Student: The target is an acetyltransferase (GNAT) family protein from Gammaproteobacteria.

Target sequence: MFTITKADDLGFESLYELIYQNMYQLQSELGLAWNTENIKNHYRKKDNWLLKIDEVIVGGFSIEAMENCLFIHSLQIAETEQGGTLGYRAFKHIIKQAHSLQASFIKCCVFDNNKAKELYSSIGFEQLNISKGILELQLDLKDKNNIFLRRLNKLQRQS

Starting minibinder: DEEWEEKLDDAELEYLDVKSKKKKLTKEDEKKLEKLIDEIEADEDNYKEIYKEFKKLLDKIKKK

Backbone model:
Amino acid sequence: MFTITKADDLGFESLYELIYQNMYQLQSELGLAWNTENIKNHYRKKDNWLLKIDEVIVGGFSIEAMENCLFIHSLQIAETEQGGTLGYRAFKHIIKQAHSLQASFIKCCVFDNNKAKELYSSIGFEQLNISKGILELQLDLKDKNNIFLRRLNKLQRQS
Amino acid sequence: DEEWEEKLDDAELEYLDVKSKKKKLTKEDEKKLEKLIDEIEADEDNYKEIYKEFKKLLDKIKKK
Repeated sequence: MFTITKADDLGFESLYELIYQNMYQLQSELGLAWNTENIKNHYRKKDNWLLKIDEVIVGGFSIEAMENCLFIHSLQIAETEQGGTLGYRAFKHIIKQAHSLQASFIKCCVFDNNKAKELYSSIGFEQLNISKGILELQLDLKDKNNIFLRRLNKLQRQS
Repeated sequence: DEEWEEKLDDAELEYLDVKSKKKKLTKEDEKKLEKLIDEIEADEDNYKEIYKEFKKLLDKIKKK
């Protein structure tokens, strides 16, 4: 049974482990140092969520509401579950939250060497900038030409 | 139910992926794919054959 739930303290430690497992090498390839204490402090302050299948943690995301936007600080899927639909399902949940906050945008930063950028592109994120190997991406929640948003808005009105 | 939701999500994601890669996807193919996705969504009891048809069409489009 698939569920998405807010992380408690133990859940946060699991989310950090996913962030480490998925991001340590990518960050190292860009010449960026990994400071566990600073990274944990950064993510601990955010709004953290877990993806679970039969109570097993298979992914998670870290988000922050800002004025007129929702920022995705991290979206991680366990390696054994990558390539499926879990990332897409997480995005559906995140966009529903952004709509409830009446945000106009969702924003994130993704390393250029991260294959996850393909999923962001498929959802409709556009690149605003690239600096030092880091892509700044934005999804315009009012884009009438975005098929994914149109389908999601249809389901939201019906539920 | 869980399989139905997974197949629906997969169909939606695969359609978005094909469309985002800016392949020459005709309006006719878009309408056919979207109609099949709508049919999967509407028929939780009989979606498996519709999903197979969706995958066949998608594979044909990817080979163009």

All structures and outcomes here are computed predictions for the interface, not measurements.

Binder Glu12 packs against and hydrogen-bonds to target Tyr88, and forms salt bridges with Lys92 and Arg151. Does E12D damage binding?

Tutor: It does; predicted binding suffers, and the starting design remains the incumbent. The variant cannot be placed reliably on the target. Aspartate keeps the charge but is a carbon shorter, so it may reach those partners poorly in this arrangement.

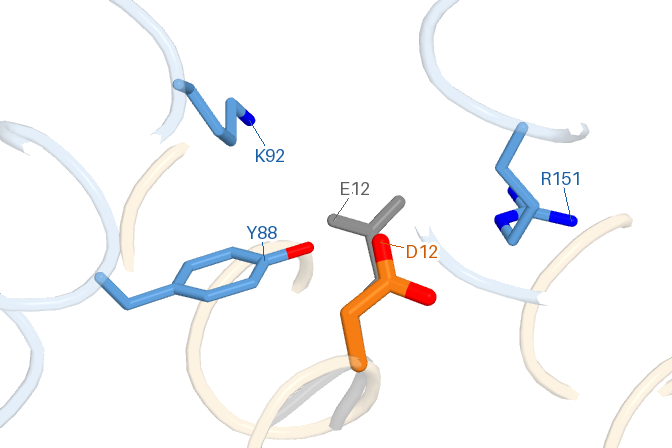
E12D laid onto the earlier pose, with the old side chain gray, the new one orange, and target Tyr88, Lys92 and Arg151 blue. Dashes in these pictures mark polar contacts in a single prediction; the text counts only contacts that most of the models share.

Student: Binder Asp17 hydrogen-bonds to target Ser122. Should D17L bind worse than the incumbent?

Tutor: No, it is predicted to bind better, and becomes the incumbent. Leu17 only grazes target Glu118 and Ser122, and other contacts disappear, including binder Glu5's salt bridge to target Arg89. The contacts don't explain the gain, though removing a negative charge near Glu118 may help.

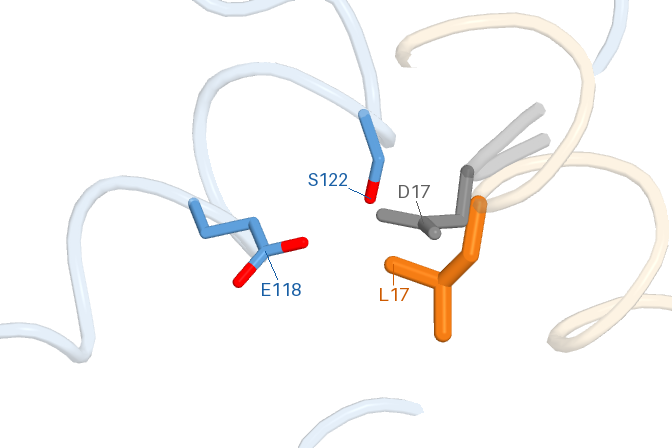
D17L beside target Glu118 and Ser122.

Student: Binder Glu14 has no lasting contact with the target. Does binding get worse or better with E14K?

Tutor: Far worse, by prediction, so the edit is dropped. No dependable binding position emerges, leaving the cause unclear. Possibly the charge reversal is unwelcome near a site rich in lysine and arginine.

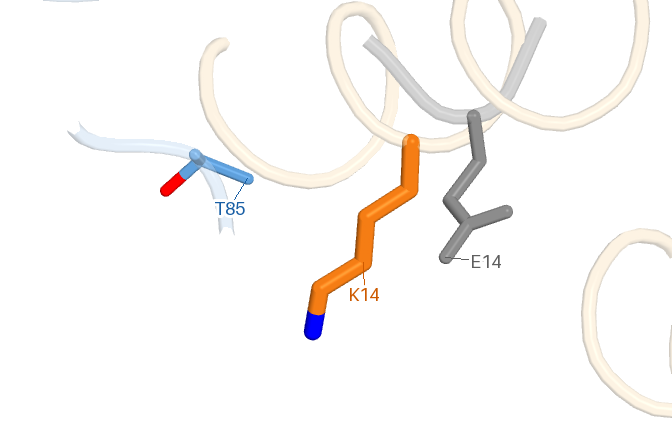
E14K shown with target Thr85.

Student: Binder Lys19 rests against target Ile147, and binder Glu41 pairs with target Arg151. Does K19R+E41Q damage binding?

Tutor: It doesn't; modelled binding improves, and both edits carry forward. Arg19 stays against Ile147, while Gln41 brushes target Lys154 and Leu155. The binder shifts: its Leu8 meets target Leu155, its Asp10 and Leu13 engage target Arg89, and its Asp9 and Glu12 leave target Tyr88. The new seating may be the benefit, but neither edit can be credited alone.

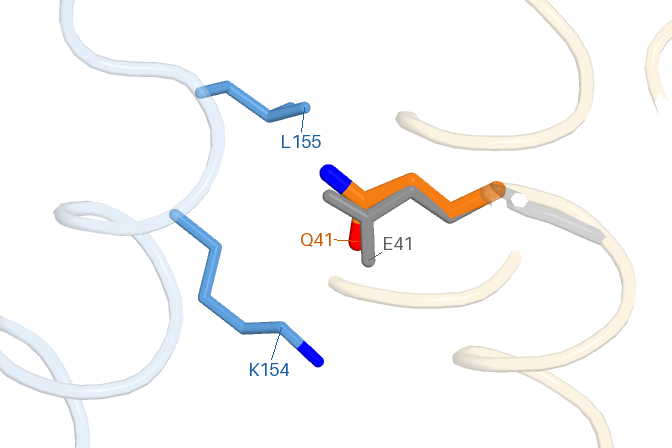
E41Q near target Lys154 and Leu155, with the old binder laid onto the new pose.

Student: Binder Glu12 now packs and pairs with target Arg151, and binder Ser20 hydrogen-bonds to target Tyr88. Should E12K+S20L bind worse?

Tutor: Yes, it is expected to bind far worse than the incumbent, which stays. Its placement is too uncertain to assign contacts. Lysine could repel Arg151, and leucine cannot supply serine's side-chain hydrogen bond; either might be responsible.

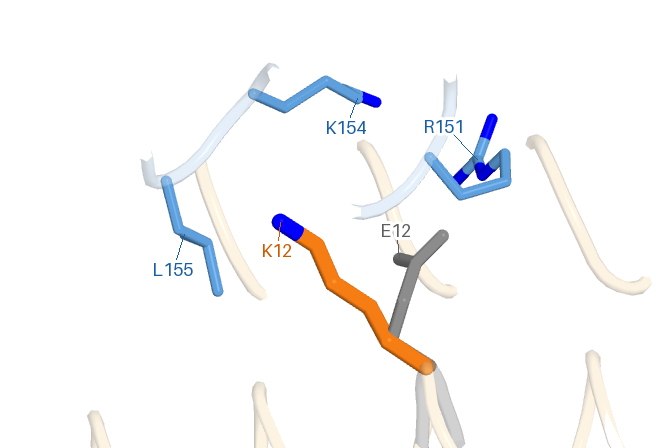
E12K laid onto the earlier pose, with target Arg151, Lys154 and Leu155.

Student: Binder Leu17 lies against target Gly84, Thr85 and Tyr88, while binder Asp38 bridges target Arg151 and Lys154. Is L17Y+D38E worse or better?

Tutor: Worse, the prediction suggests, so neither edit is kept. Tyr17 retains leucine's partners and adds packing and a backbone hydrogen bond at target Gly83, but binder Lys21 loses its own bond to that backbone. Glu38 scarcely reaches Lys154. The lost salt bridges may outweigh anything the ring adds.

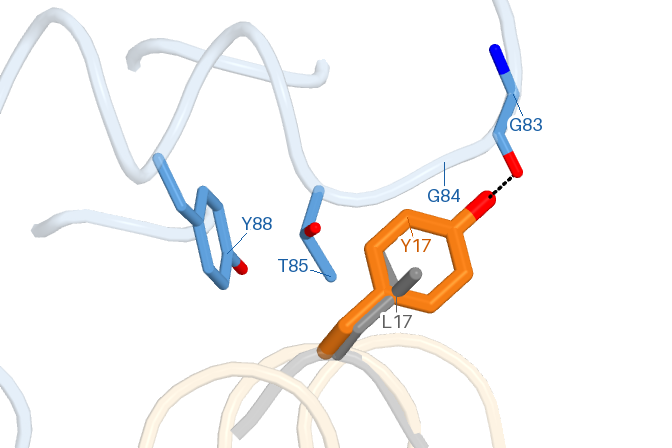
L17Y with target Gly83, Gly84, Thr85 and Tyr88.

Student: Binder Glu12 and Asp38 both pair with target Arg151, and Asp38 also with target Lys154. Does E12W+D38R damage binding?

Tutor: It does; computed binding suffers greatly, and the incumbent stands. The variant finds no convincing position. Replacing these acids with a bulky ring and a positive charge probably spoils the match to the target's basic patch.

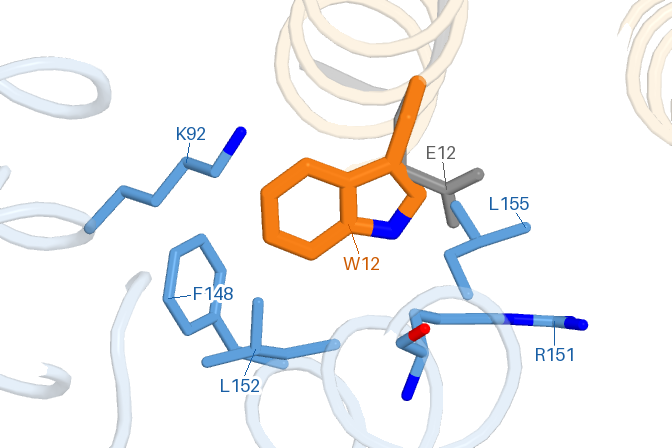
E12W with target Lys92, Phe148, Arg151, Leu152 and Leu155.

Student: Binder Leu13 nestles against target Thr85, Tyr88 and Arg89. Should L13N bind worse than the incumbent?

Tutor: Yes, far worse in the prediction, so leucine stays. Asn13 keeps Thr85 and hydrogen-bonds to target Lys92, and binder Gln41 gains a bond to the backbone of target Lys154. Here these polar contacts apparently cannot replace the packing against Tyr88 and Arg89.

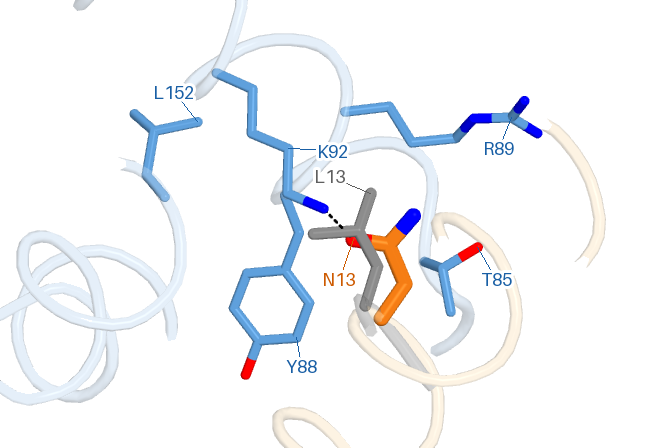
L13N with target Thr85, Tyr88, Arg89, Lys92 and Leu152.

Student: Binder Leu16 touches target Tyr88, Phe148 and Arg151. Does binding get worse or better with L16A?

Tutor: Better, as modelled, making this the incumbent. The binder moves, and Ala16 sits against target Ser122. Binder Asp9 gains packing with target Thr85 and Tyr88, and binder Glu2 bonds to the backbone of target Met1. Binder Leu8 leaves target Leu155, and binder Asp10 and Leu13 leave target Arg89. A smaller side chain may let the helix settle more comfortably.

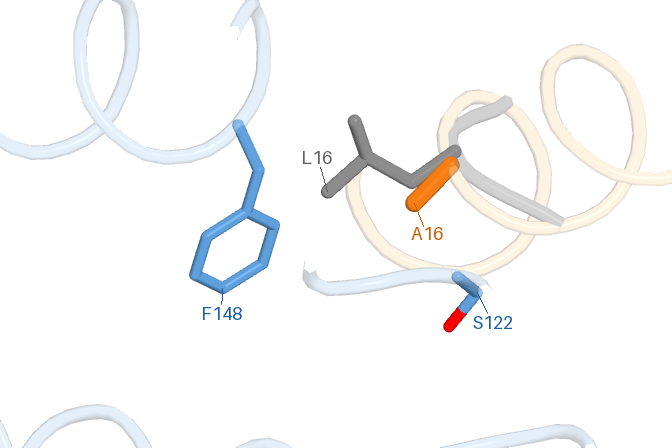
L16A with target Ser122 and Phe148, the old binder laid onto the new pose.

Student: Binder Glu12 now packs against target Tyr88 and Arg151, with a salt bridge to the latter. Does E12D damage binding in this setting?

Tutor: It does; predicted binding suffers badly, and the variant is set aside. Asp12 keeps Tyr88 but loses Arg151, and binder Asp9 leaves target Thr85. Although binder Gln41 gains contacts with target Leu155 and Gln158, the shorter acid seems unable to hold its salt bridge from this position.

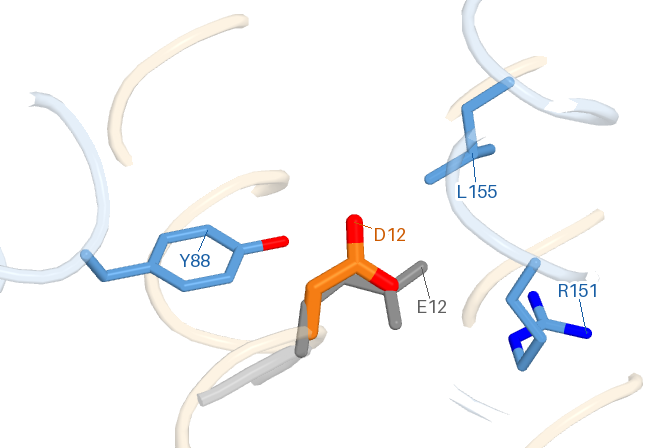
E12D with target Tyr88, Arg151 and Leu155.

Student: Binder Glu12 has those same partners, binder Tyr15 leans on target Arg151, and binder Leu17 on target Glu118 and Ser122. Should E12D+Y15F+L17F bind worse?

Tutor: Yes, it is computed to bind worse, so the incumbent holds. In a shifted pose, Asp12 pairs with target Arg151 and touches Leu155, Phe15 meets target Ile147 and Arg151, and Phe17 covers target Gly83, Gly84 and Tyr88. Aspartate can therefore reach Arg151 when the binder moves. The cost may lie in binder Asp9's lost packing, but the edits' shares are unclear.

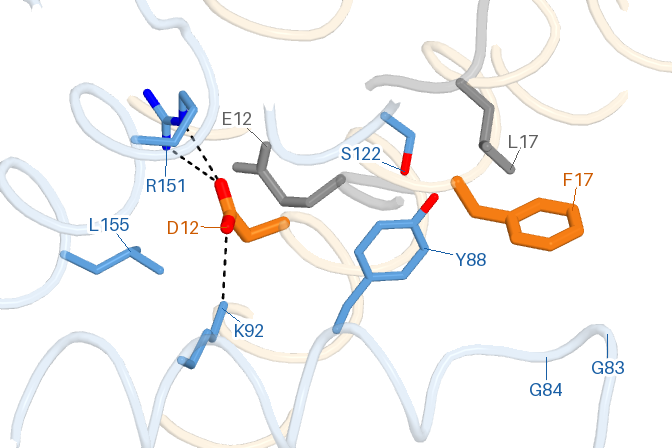
E12D+L17F with target Gly83, Gly84, Tyr88, Lys92, Ser122, Arg151 and Leu155.

Student: With binder Leu17 still against target Glu118 and Ser122, is L17F alone worse or better?

Tutor: Worse, by prediction, and leucine is retained. Phe17 keeps those partners and adds target Leu119, but binder Glu12 loses target Tyr88 and binder Glu2 loses target Met1. The larger ring may disturb the fit further along the helix.

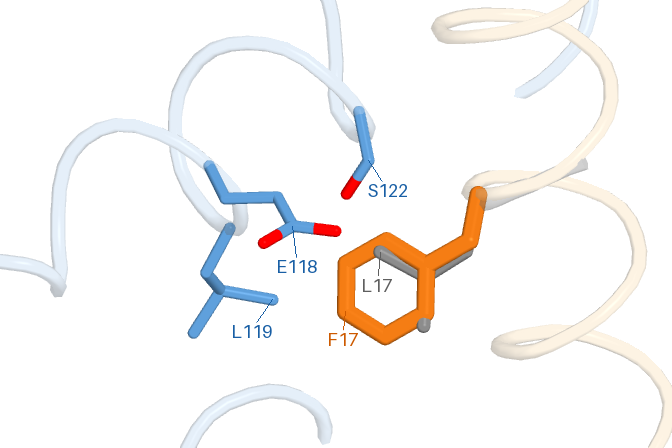
L17F with target Glu118, Leu119 and Ser122.

Student: Binder Leu13 currently contacts target Thr85 and Tyr88. Does L13N damage this incumbent's binding?

Tutor: It does; modelled binding suffers, so the incumbent is unchanged. Asn13 again touches Thr85 and hydrogen-bonds to target Lys92. The binder shifts, bringing its Leu8 to target Leu155 and its Ala16 to Tyr88, while its Asp9 loses packing against Thr85 and Tyr88. The new contacts seem insufficient compensation.

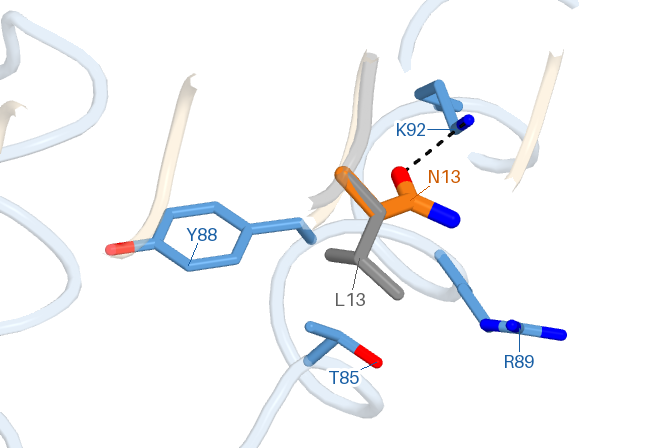
L13N with target Thr85, Tyr88, Arg89 and Lys92, the old binder laid onto the new pose.

Student: Binder Asp9 and Leu13 both touch target Thr85 and Tyr88, and Asp9 bridges target Arg89 and Lys92. Binder Glu12 engages target Tyr88 and Arg151. Should D9E+E12D+L13N bind worse?

Tutor: No, it is predicted to bind better, and becomes the incumbent. The binder repositions so that target Lys92 receives salt bridges from Glu9 and Asp12 and a hydrogen bond from Asn13. Asp12 also pairs with target Arg151 and touches Leu155, while binder Glu6 takes up target Arg89.

E12D and L13N each lose alone on the same incumbent, so their value apparently depends on a shared network around Lys92. No variant isolates D9E, leaving its own contribution unknown.

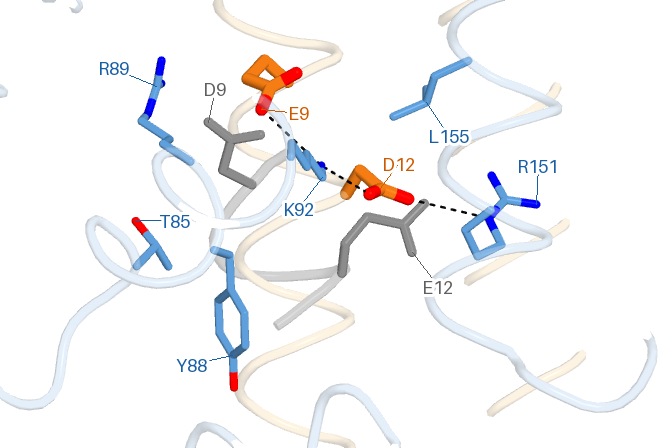
D9E+E12D with target Thr85, Tyr88, Arg89, Lys92, Arg151 and Leu155.

Student: Binder Gln41 hydrogen-bonds to the backbone of target Lys154 and Leu155, and packs against Leu155 and Gln158. Is binding worse or better with Q41P?

Tutor: Far worse, as computed, so glutamine stays. Pro41 makes only glancing contact with Gln158, though binder Asn13 gains packing against target Tyr88. Proline cannot donate those hydrogen bonds and may also distort the binder's second helix.

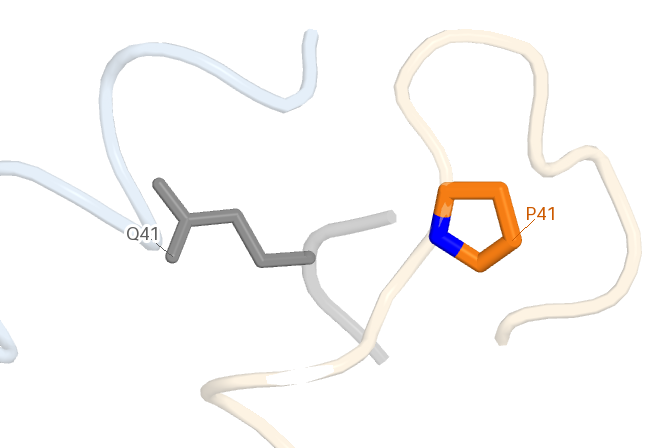
Q41P with the old binder laid onto the new pose and no target residue close enough to draw.

Student: Binder Asn13 touches target Thr85 and bonds to Lys92; binder Leu17 lies on target Gly84, Thr85 and Tyr88. Does N13Y+L17V damage binding?

Tutor: It does; predicted binding suffers severely, and both edits are discarded. Tyr13 packs against target Thr85, Tyr88 and Arg89 but lacks the Lys92 bond, and Val17 misses Gly84. Binder Glu6, Asp12 and Gln41 lose their links to target Arg89, Lys92 and Lys154, respectively. Disruption of the polar network is a plausible cause, though the edits cannot be separated.

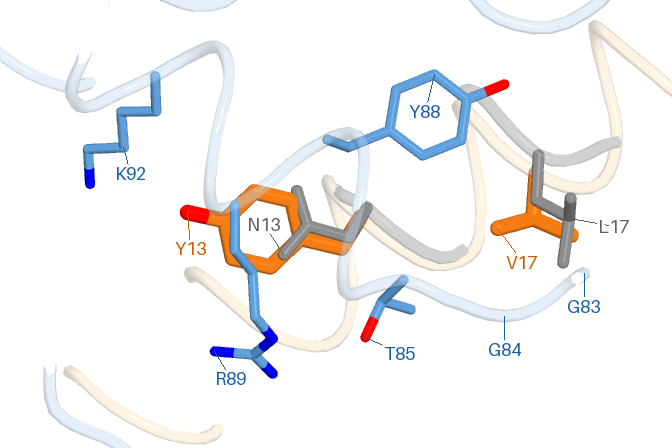
N13Y+L17V with target Gly83, Gly84, Thr85, Tyr88, Arg89 and Lys92.

Student: Which design is best overall?

Tutor: The incumbent carrying D9E+E12D+L13N+L16A+D17L+K19R+E41Q. It is predicted to bind far better than the start, with a confidently modelled interface.

Final sequence: DEEWEEKLEDADNEYALVRSKKKKLTKEDEKKLEKLIDEIQADEDNYKEIYKEFKKLLDKIKKK

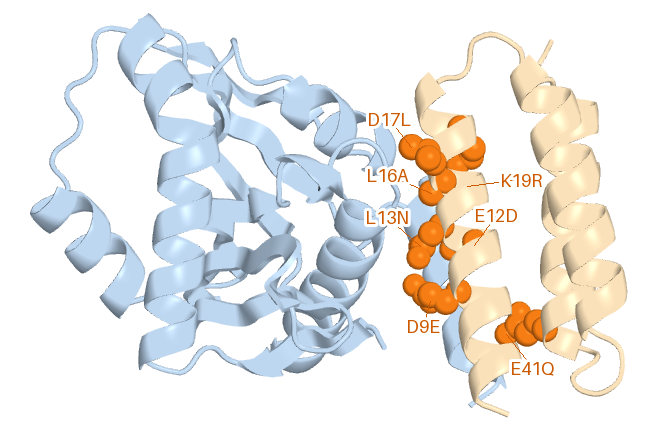
The final complex, with the target pale blue, the binder pale orange and side chains that differ from the start as orange spheres.

Student: What does this target want from a binder?

Tutor: The predictions favor acids facing its basic residues: binder Glu6 for target Arg89, binder Glu9 and Asp12 for target Lys92, and binder Asp12, Glu34 and Asp38 for target Arg151, with Asp38 also reaching target Lys154. Neutral amides complete the network, binder Asn13 bonding to Lys92 and binder Gln41 to the target backbone at Lys154 and Leu155.

Near target Tyr88, they favor a small alanine at binder position 16 and leucine at 17. Binder Leu8, Tyr15 and Arg19 add packing against target Leu155, Arg151 and Ile147, respectively.

They disfavor proline at binder position 41, aromatic rings at 17, and variants placing positive charge at 12, 14 or 38, although only at 14 is that change isolated. Above all, they favor binder Glu9, Asp12 and Asn13 as a set, so avoid introducing Asp12 or Asn13 alone.